Biochemist: The target is a bacterial PPC domain-containing protein.

Its sequence is: MEHYLDAPSGTYLLVLRKGEELIEQLAGFAAAERMQGAWVDIVGGASAVTLGYYDPSAREYQWQEFTEPLEIVGARGDLAIIDGRPAWHIHGTFSRADYSVLGGHVKACTIGLTGEVLLTPRQRPLTRVYDEETGLKLLAQP

The starting minibinder is: SKGMSEEEVVKLLEEEYGKMSEKEKKEAREYLKLNFDVKKLTAKKIIELAKSFGSPRFIMYLAYAFIMLKNGKPIV

Predicted complex (target, then binder):
Amino acid sequence: MEHYLDAPSGTYLLVLRKGEELIEQLAGFAAAERMQGAWVDIVGGASAVTLGYYDPSAREYQWQEFTEPLEIVGARGDLAIIDGRPAWHIHGTFSRADYSVLGGHVKACTIGLTGEVLLTPRQRPLTRVYDEETGLKLLAQP
Amino acid sequence: SKGMSEEEVVKLLEEEYGKMSEKEKKEAREYLKLNFDVKKLTAKKIIELAKSFGSPRFIMYLAYAFIMLKNGKPIV
């Protein structure tokens, strides 16, 4: 992965190569830059994705893997601290060769051609805490 | 780990694992569960990540995953 700082805006352009996994690369970059909060917006191409749907009644994610060429129509989300550790929360929309669309919580996304990421660091930390009503770790006030 | 050979990275991961306390191993499992699709992690991917990102705590977490895979143990 290559990264470019735009010093005036304080934002990064990240360029991911074929075969790199989006969430792994973002985890490594956030650790290297000691980030405790950020936002990302992502376009590109994928060769595989693991998508999740949260079932509110079961309080569980349902996961499904897709191994095929996909357009990353858009993926976006945040970096926040969960129990003292950084974690990415990313949702995405992916188009198949027939233009049908998949979407959900992104657990993994293997880059198929290129991945282009706008990363906006946050100066104040973001934190997620367990929410009893939903069974999810939700953004808490700083 | 920029500029390190694969062999040097493997030695680093083994050395860092050997220093880990039980508390740090628990932290590593929780971090890996949150940030990785652990069933798709491979030793090759871990080595590549360790080459790309040199953060000490990130290396420690990768070291845990690397040793679990090497020993045929579940990461989480």

Every statement about binding here rests on evaluating interfaces in predicted structures, so structures and outcomes alike are computed rather than measured.

What does K39S do in the first step?

Structural biologist: Computed binding goes down sharply. Lys39, in a binder loop, forms a salt bridge with the target's Glu65. Serine is short and uncharged, and the variant has no reliably predicted binding position, possibly because that pairing is lost. The starting sequence remains the working design.

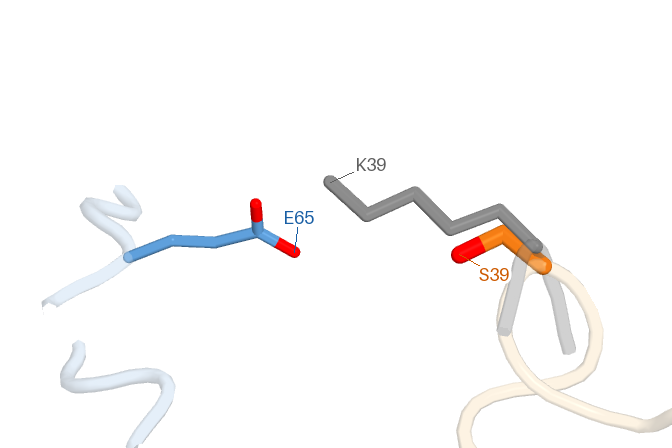
K39S beside target Glu65, with the old side chain in gray, the new one in orange and the target in blue. The close-ups each come from a single predicted structure, whose polar contacts are dashed; the text follows the consensus of the predictions, so the two can differ.

Biochemist: What about Y31H, in the binder's second helix?

Structural biologist: It ranks far lower and is dropped. Binder Tyr31 rests against the target's Arg85 and Pro86, whereas with histidine the docking becomes uncertain. The smaller, more polar ring may cover that surface poorly.

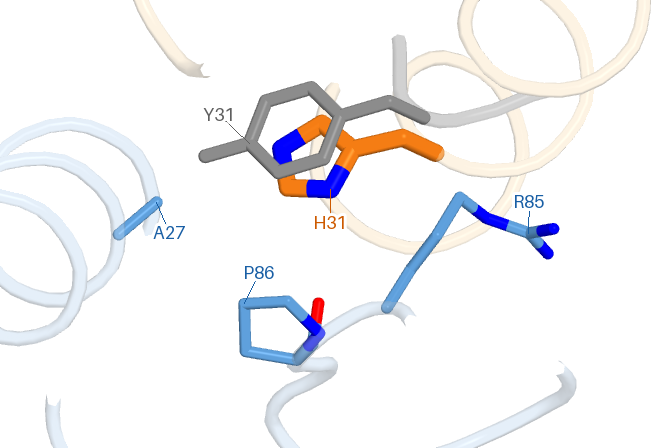
Y31H with target Ala27, Arg85 and Pro86.

Biochemist: And L49I, in the third helix?

Structural biologist: That is predicted to weaken binding greatly, so leucine stays. Binder Leu49 lies against target Glu24, and the isoleucine variant cannot be placed with confidence. Both side chains are hydrophobic and the same size, which suggests that shape matters here.

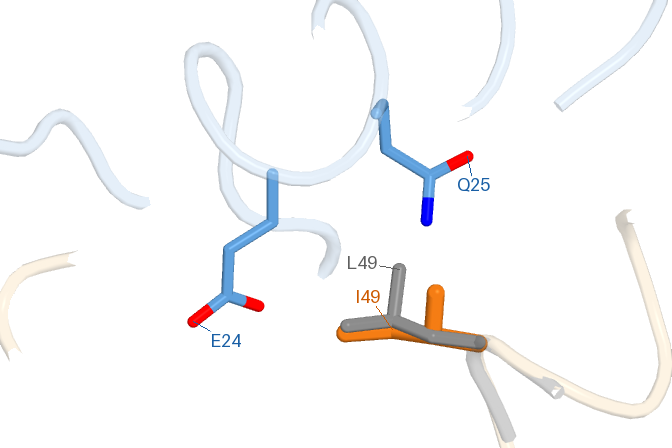
L49I near target Glu24 and Gln25.

Biochemist: How do D37E and L49R fare together?

Structural biologist: They come out far behind in the prediction, and neither is kept. The binder's loop residue Asp37 hydrogen-bonds to target Thr50 and touches Lys107 and Ala108. Glutamate lengthens that side chain, while arginine replaces the leucine lying against target Glu24. No dependable arrangement emerges, and either substitution could be responsible.

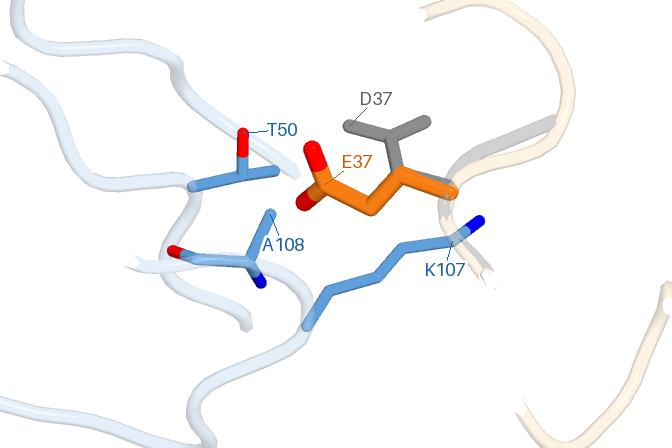
D37E, overlaid on the earlier design's pose, with target Thr50, Lys107 and Ala108.

Biochemist: What happens with F36W?

Structural biologist: It is expected to reduce affinity substantially and is set aside. Phe36, in the same binder loop, presses against target Glu24. With tryptophan the complex is uncertain, perhaps because the site suits the shape of a phenyl ring.

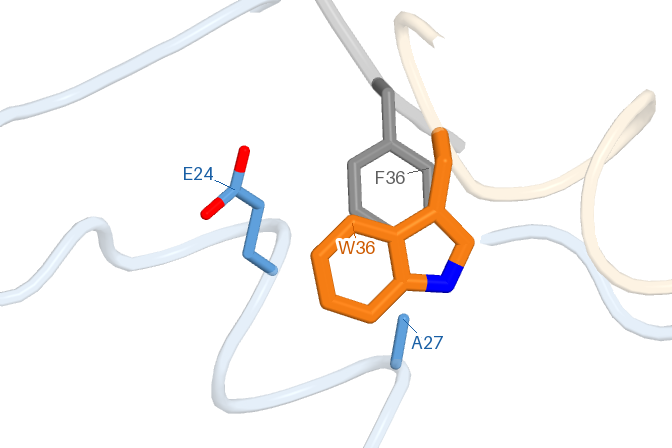
F36W beside target Glu24 and Ala27.

Biochemist: How does Y31F do?

Structural biologist: It ranks far lower, so tyrosine stays. Phenylalanine keeps the contact with target Pro86 but loses Arg85. Elsewhere, binder Lys40 and Ser55 lose their packing against target Glu65 and Ala31, respectively. Only a hydroxyl is removed, so that group may help seat the binder.

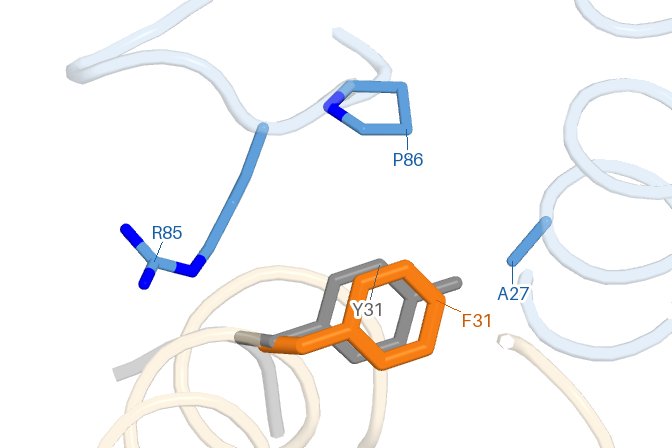
Y31F with target Ala27, Arg85 and Pro86.

Biochemist: What about L34W, in the second helix?

Structural biologist: Computed binding goes up, and L34W enters the working design. Like leucine, tryptophan contacts the target's Ile82 and Ala87, but it also reaches Lys137 and hydrogen-bonds to the backbone of Trp88. The binder backbone at Lys33, Trp34 and Phe36 gains hydrogen bonds to target Lys107, and binder Asn35 bonds to the Trp88 backbone too. A broad ring with a hydrogen-bond donor seems to suit this patch and settle the neighboring segment.

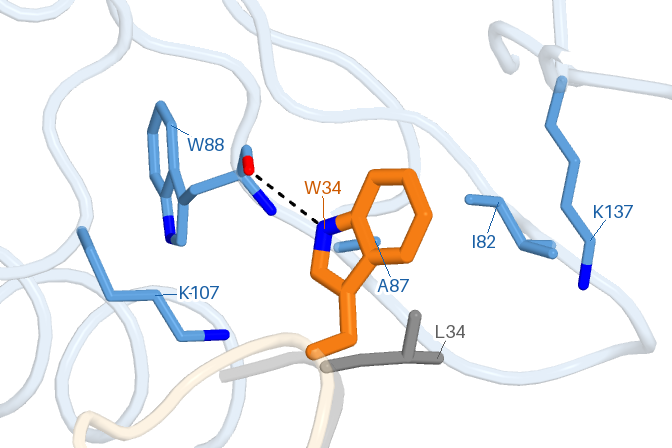
L34W among target Ile82, Ala87, Trp88, Lys107 and Lys137.

Biochemist: And the loop substitutions F36L and L41F?

Structural biologist: Together they are predicted to weaken binding greatly, and both are discarded. Beforehand, binder Phe36 rests on target Glu24 and bonds through its backbone to Lys107, while binder Leu41 only grazes Glu24. Afterward there is no trustworthy placement. Losing one ring or accommodating the other could be the cause.

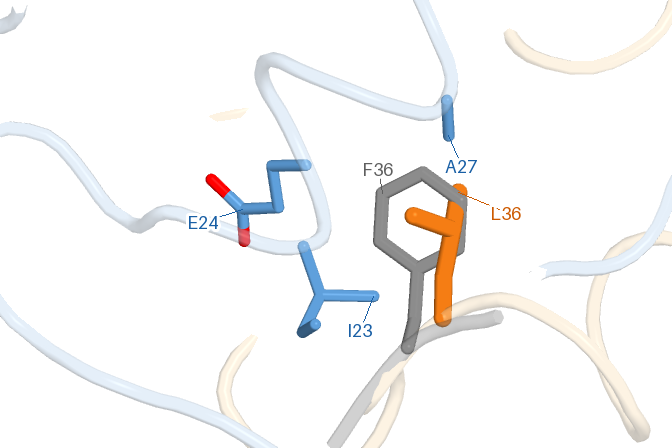
F36L near target Ile23, Glu24 and Ala27.

Biochemist: What does M68E do in the fourth helix?

Structural biologist: Computed binding is essentially unchanged. Neither methionine nor glutamate makes a lasting contact with the target, which probably explains the tolerance. The working design keeps Met68.

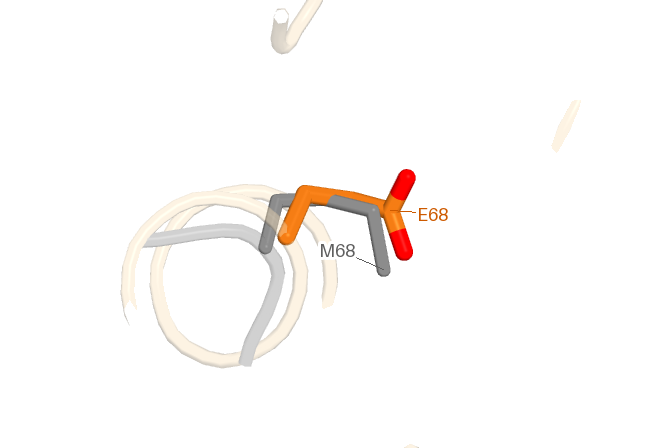
M68E, with no target residue close enough to draw.

Biochemist: How about K45R with G72D?

Structural biologist: The pair comes out ahead in the prediction, and both are carried forward. In the binder's third helix, Lys45 packs against target Glu24 and forms a salt bridge with it; arginine retains just the bridge. Binder position 72, in a loop, has no persistent target contact either way. The contacts don't explain the gain, and neither substitution can be credited alone.

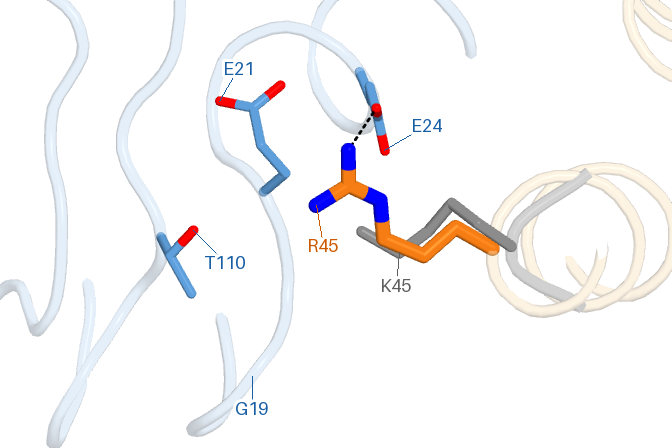
K45R with target Gly19, Glu21, Glu24 and Thr110.

Biochemist: What comes of S52K, in the third helix?

Structural biologist: It is expected to enhance affinity and joins the working design. Binder Ser52 has no consistent partner on the target. Lysine forms a salt bridge with target Glu20, lies against Met1 and hydrogen-bonds to that residue's backbone. Its length and positive charge plausibly extend the interface.

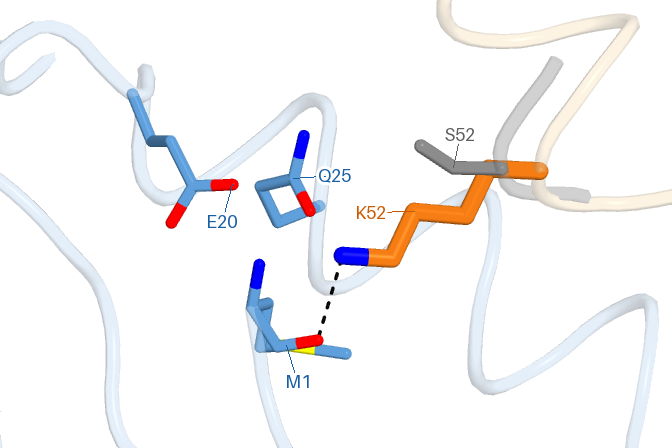
S52K beside target Met1, Glu20 and Gln25.

Biochemist: And F53Q, in the adjoining loop?

Structural biologist: Computed binding goes down steeply, so phenylalanine stays. Binder Phe53 covers the target's Met1, Gln25, Gly28 and Phe29, and the glutamine variant finds no convincing fit. A flexible polar amide is probably a poor replacement for a flat ring on this largely nonpolar patch.

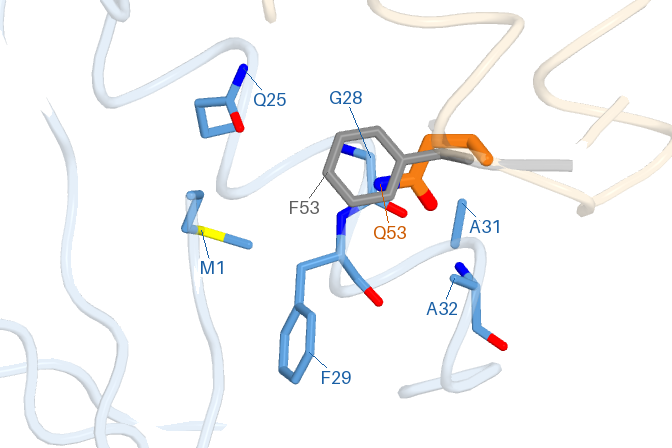
F53Q, overlaid on the earlier design's pose, with target residues including Met1, Gln25, Gly28 and Phe29.

Biochemist: What does L49R do by itself?

Structural biologist: It ranks far lower and is not kept. Binder Leu49 touches target Glu24, so a salt bridge from arginine might seem plausible, but the docking becomes unreliable. Leucine may instead be fitting against the nonpolar carbons of that glutamate.

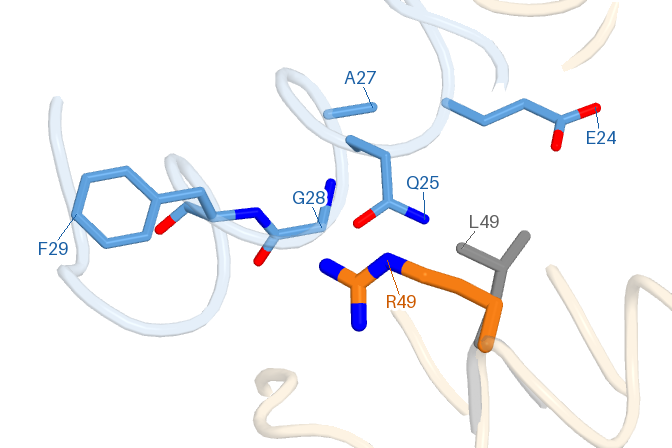
L49R, superimposed on the earlier design's pose, near target residues including Glu24, Gln25 and Gly28.

Biochemist: How does Y61K fare, in the fourth helix?

Structural biologist: It is predicted to weaken binding considerably, and tyrosine is retained. Binder Tyr61 leans on target Arg85, which lysine scarcely reaches. Losing the ring and putting a positive charge near arginine could both contribute.

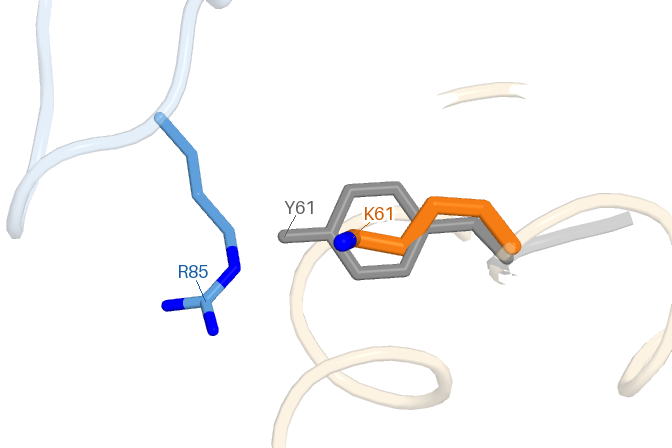
Y61K beside target Arg85.

Biochemist: What about E27V with K33E, in the second helix?

Structural biologist: That step comes out behind in the prediction, so neither is adopted. Binder Val27 still touches target Arg85, and binder Glu33 keeps the backbone hydrogen bond to target Lys107. The contacts offer no explanation, though removing a negative charge near Arg85 might play a part.

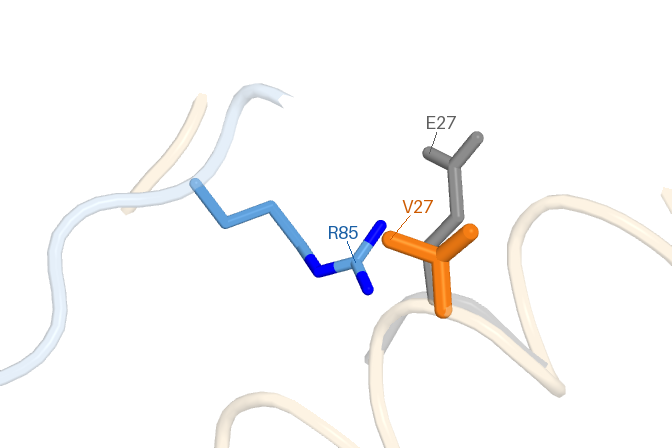
E27V next to target Arg85.

Biochemist: And D37S?

Structural biologist: It is expected to reduce affinity greatly, so aspartate stays. Serine loses the hydrogen bond to target Thr50 and only brushes Lys107 and Ala108. Removing a like charge near target Glu65 does not compensate, nor does regaining the backbone bond from binder Phe36 to Lys107. Aspartate's particular reach and bonding geometry seem to matter more.

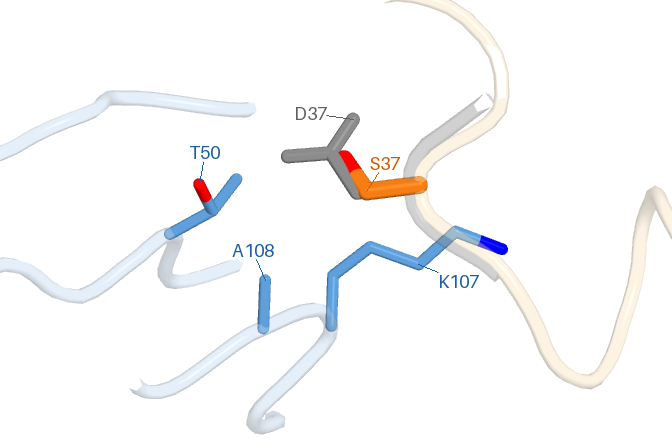
D37S with target Thr50, Lys107 and Ala108.

Biochemist: What happens with L49E?

Structural biologist: Computed binding goes far down, leaving the working design unchanged. Leucine's contact with target Glu24 gives way to an uncertain complex. Charge repulsion may contribute, but isoleucine and arginine also fare badly, pointing to a need for leucine's nonpolar shape.

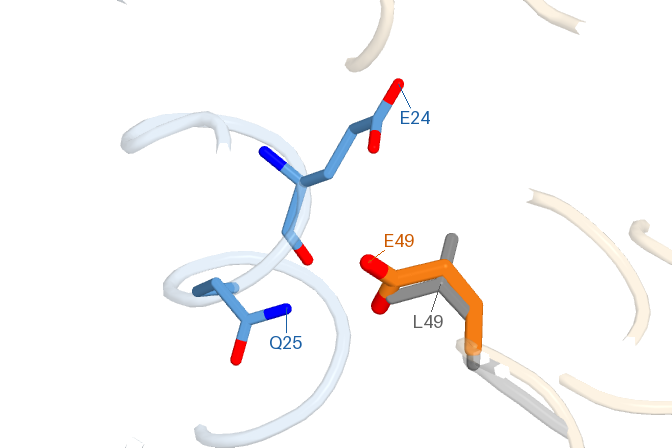
L49E, overlaid on the earlier design's pose, near target Glu24 and Gln25.

Biochemist: How do E27M and Y31K do together?

Structural biologist: They rank far lower and are dropped. Binder Glu27 and Tyr31 both lie against target Arg85, with the tyrosine also meeting Pro86, and the variant cannot be reliably positioned. Losing an acid and a ring while adding a positive charge probably suits Arg85 poorly, though the substitutions' effects cannot be separated.

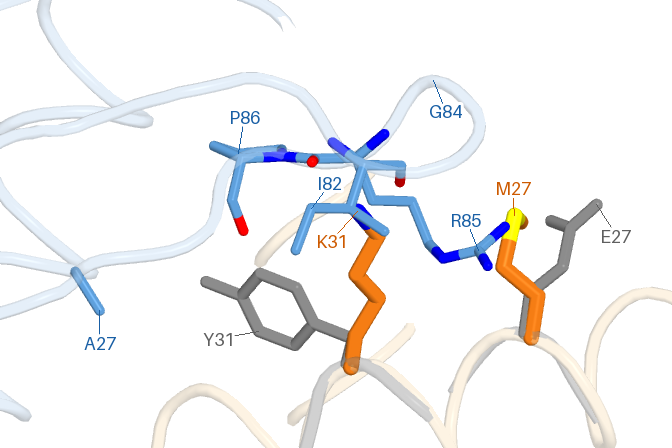
Y31K and E27M, superimposed on the earlier design's pose, with target residues including Ile82, Arg85 and Pro86.

Biochemist: Which design is best overall?

Structural biologist: The one carrying L34W, K45R, S52K and G72D. It comes out far ahead of the start in the prediction, with a confidently modelled interface.

Its sequence is: SKGMSEEEVVKLLEEEYGKMSEKEKKEAREYLKWNFDVKKLTAKRIIELAKKFGSPRFIMYLAYAFIMLKNDKPIV

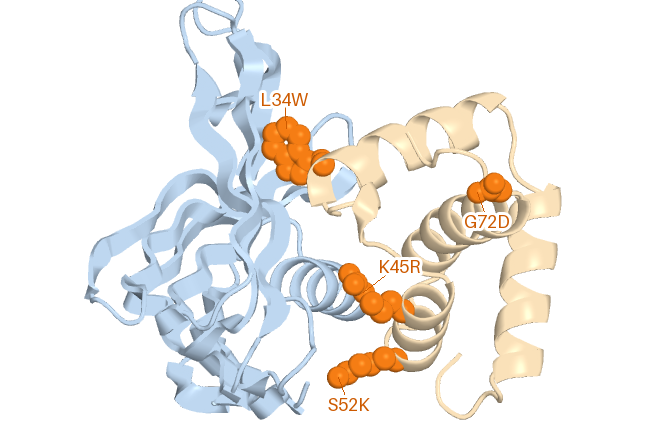
The final complex, with the target in pale blue, the binder in pale orange and side chains that differ from the start as orange spheres.

Biochemist: So what does this target want from a binder?

Structural biologist: The predictions favor aromatic binder side chains matched to each patch: Trp34 on the target's Ile82 and Ala87, bonding to the Trp88 backbone; Tyr31 and Tyr61 against target Arg85; and Phe53 over target Gly28 and Phe29. Target Glu24 is best served by nonpolar packing from binder Phe36 and Leu49, alongside a salt bridge from a basic residue at binder position 45. The predictions also favor binder Asp37 bonding to target Thr50, and binder Lys52 reaching target Glu20 and Met1. Binder Lys39 appears worth keeping, although in the final model it is binder Lys40 that pairs with target Glu65.

They disfavor replacing the interface rings with polar or charged side chains, especially lysine near target Arg85, and putting either charge at binder position 49. Even conservative substitutions such as Y31F, F36W and L49I sharply lower computed binding, so exact shape and bonding groups seem to count as much as chemical class.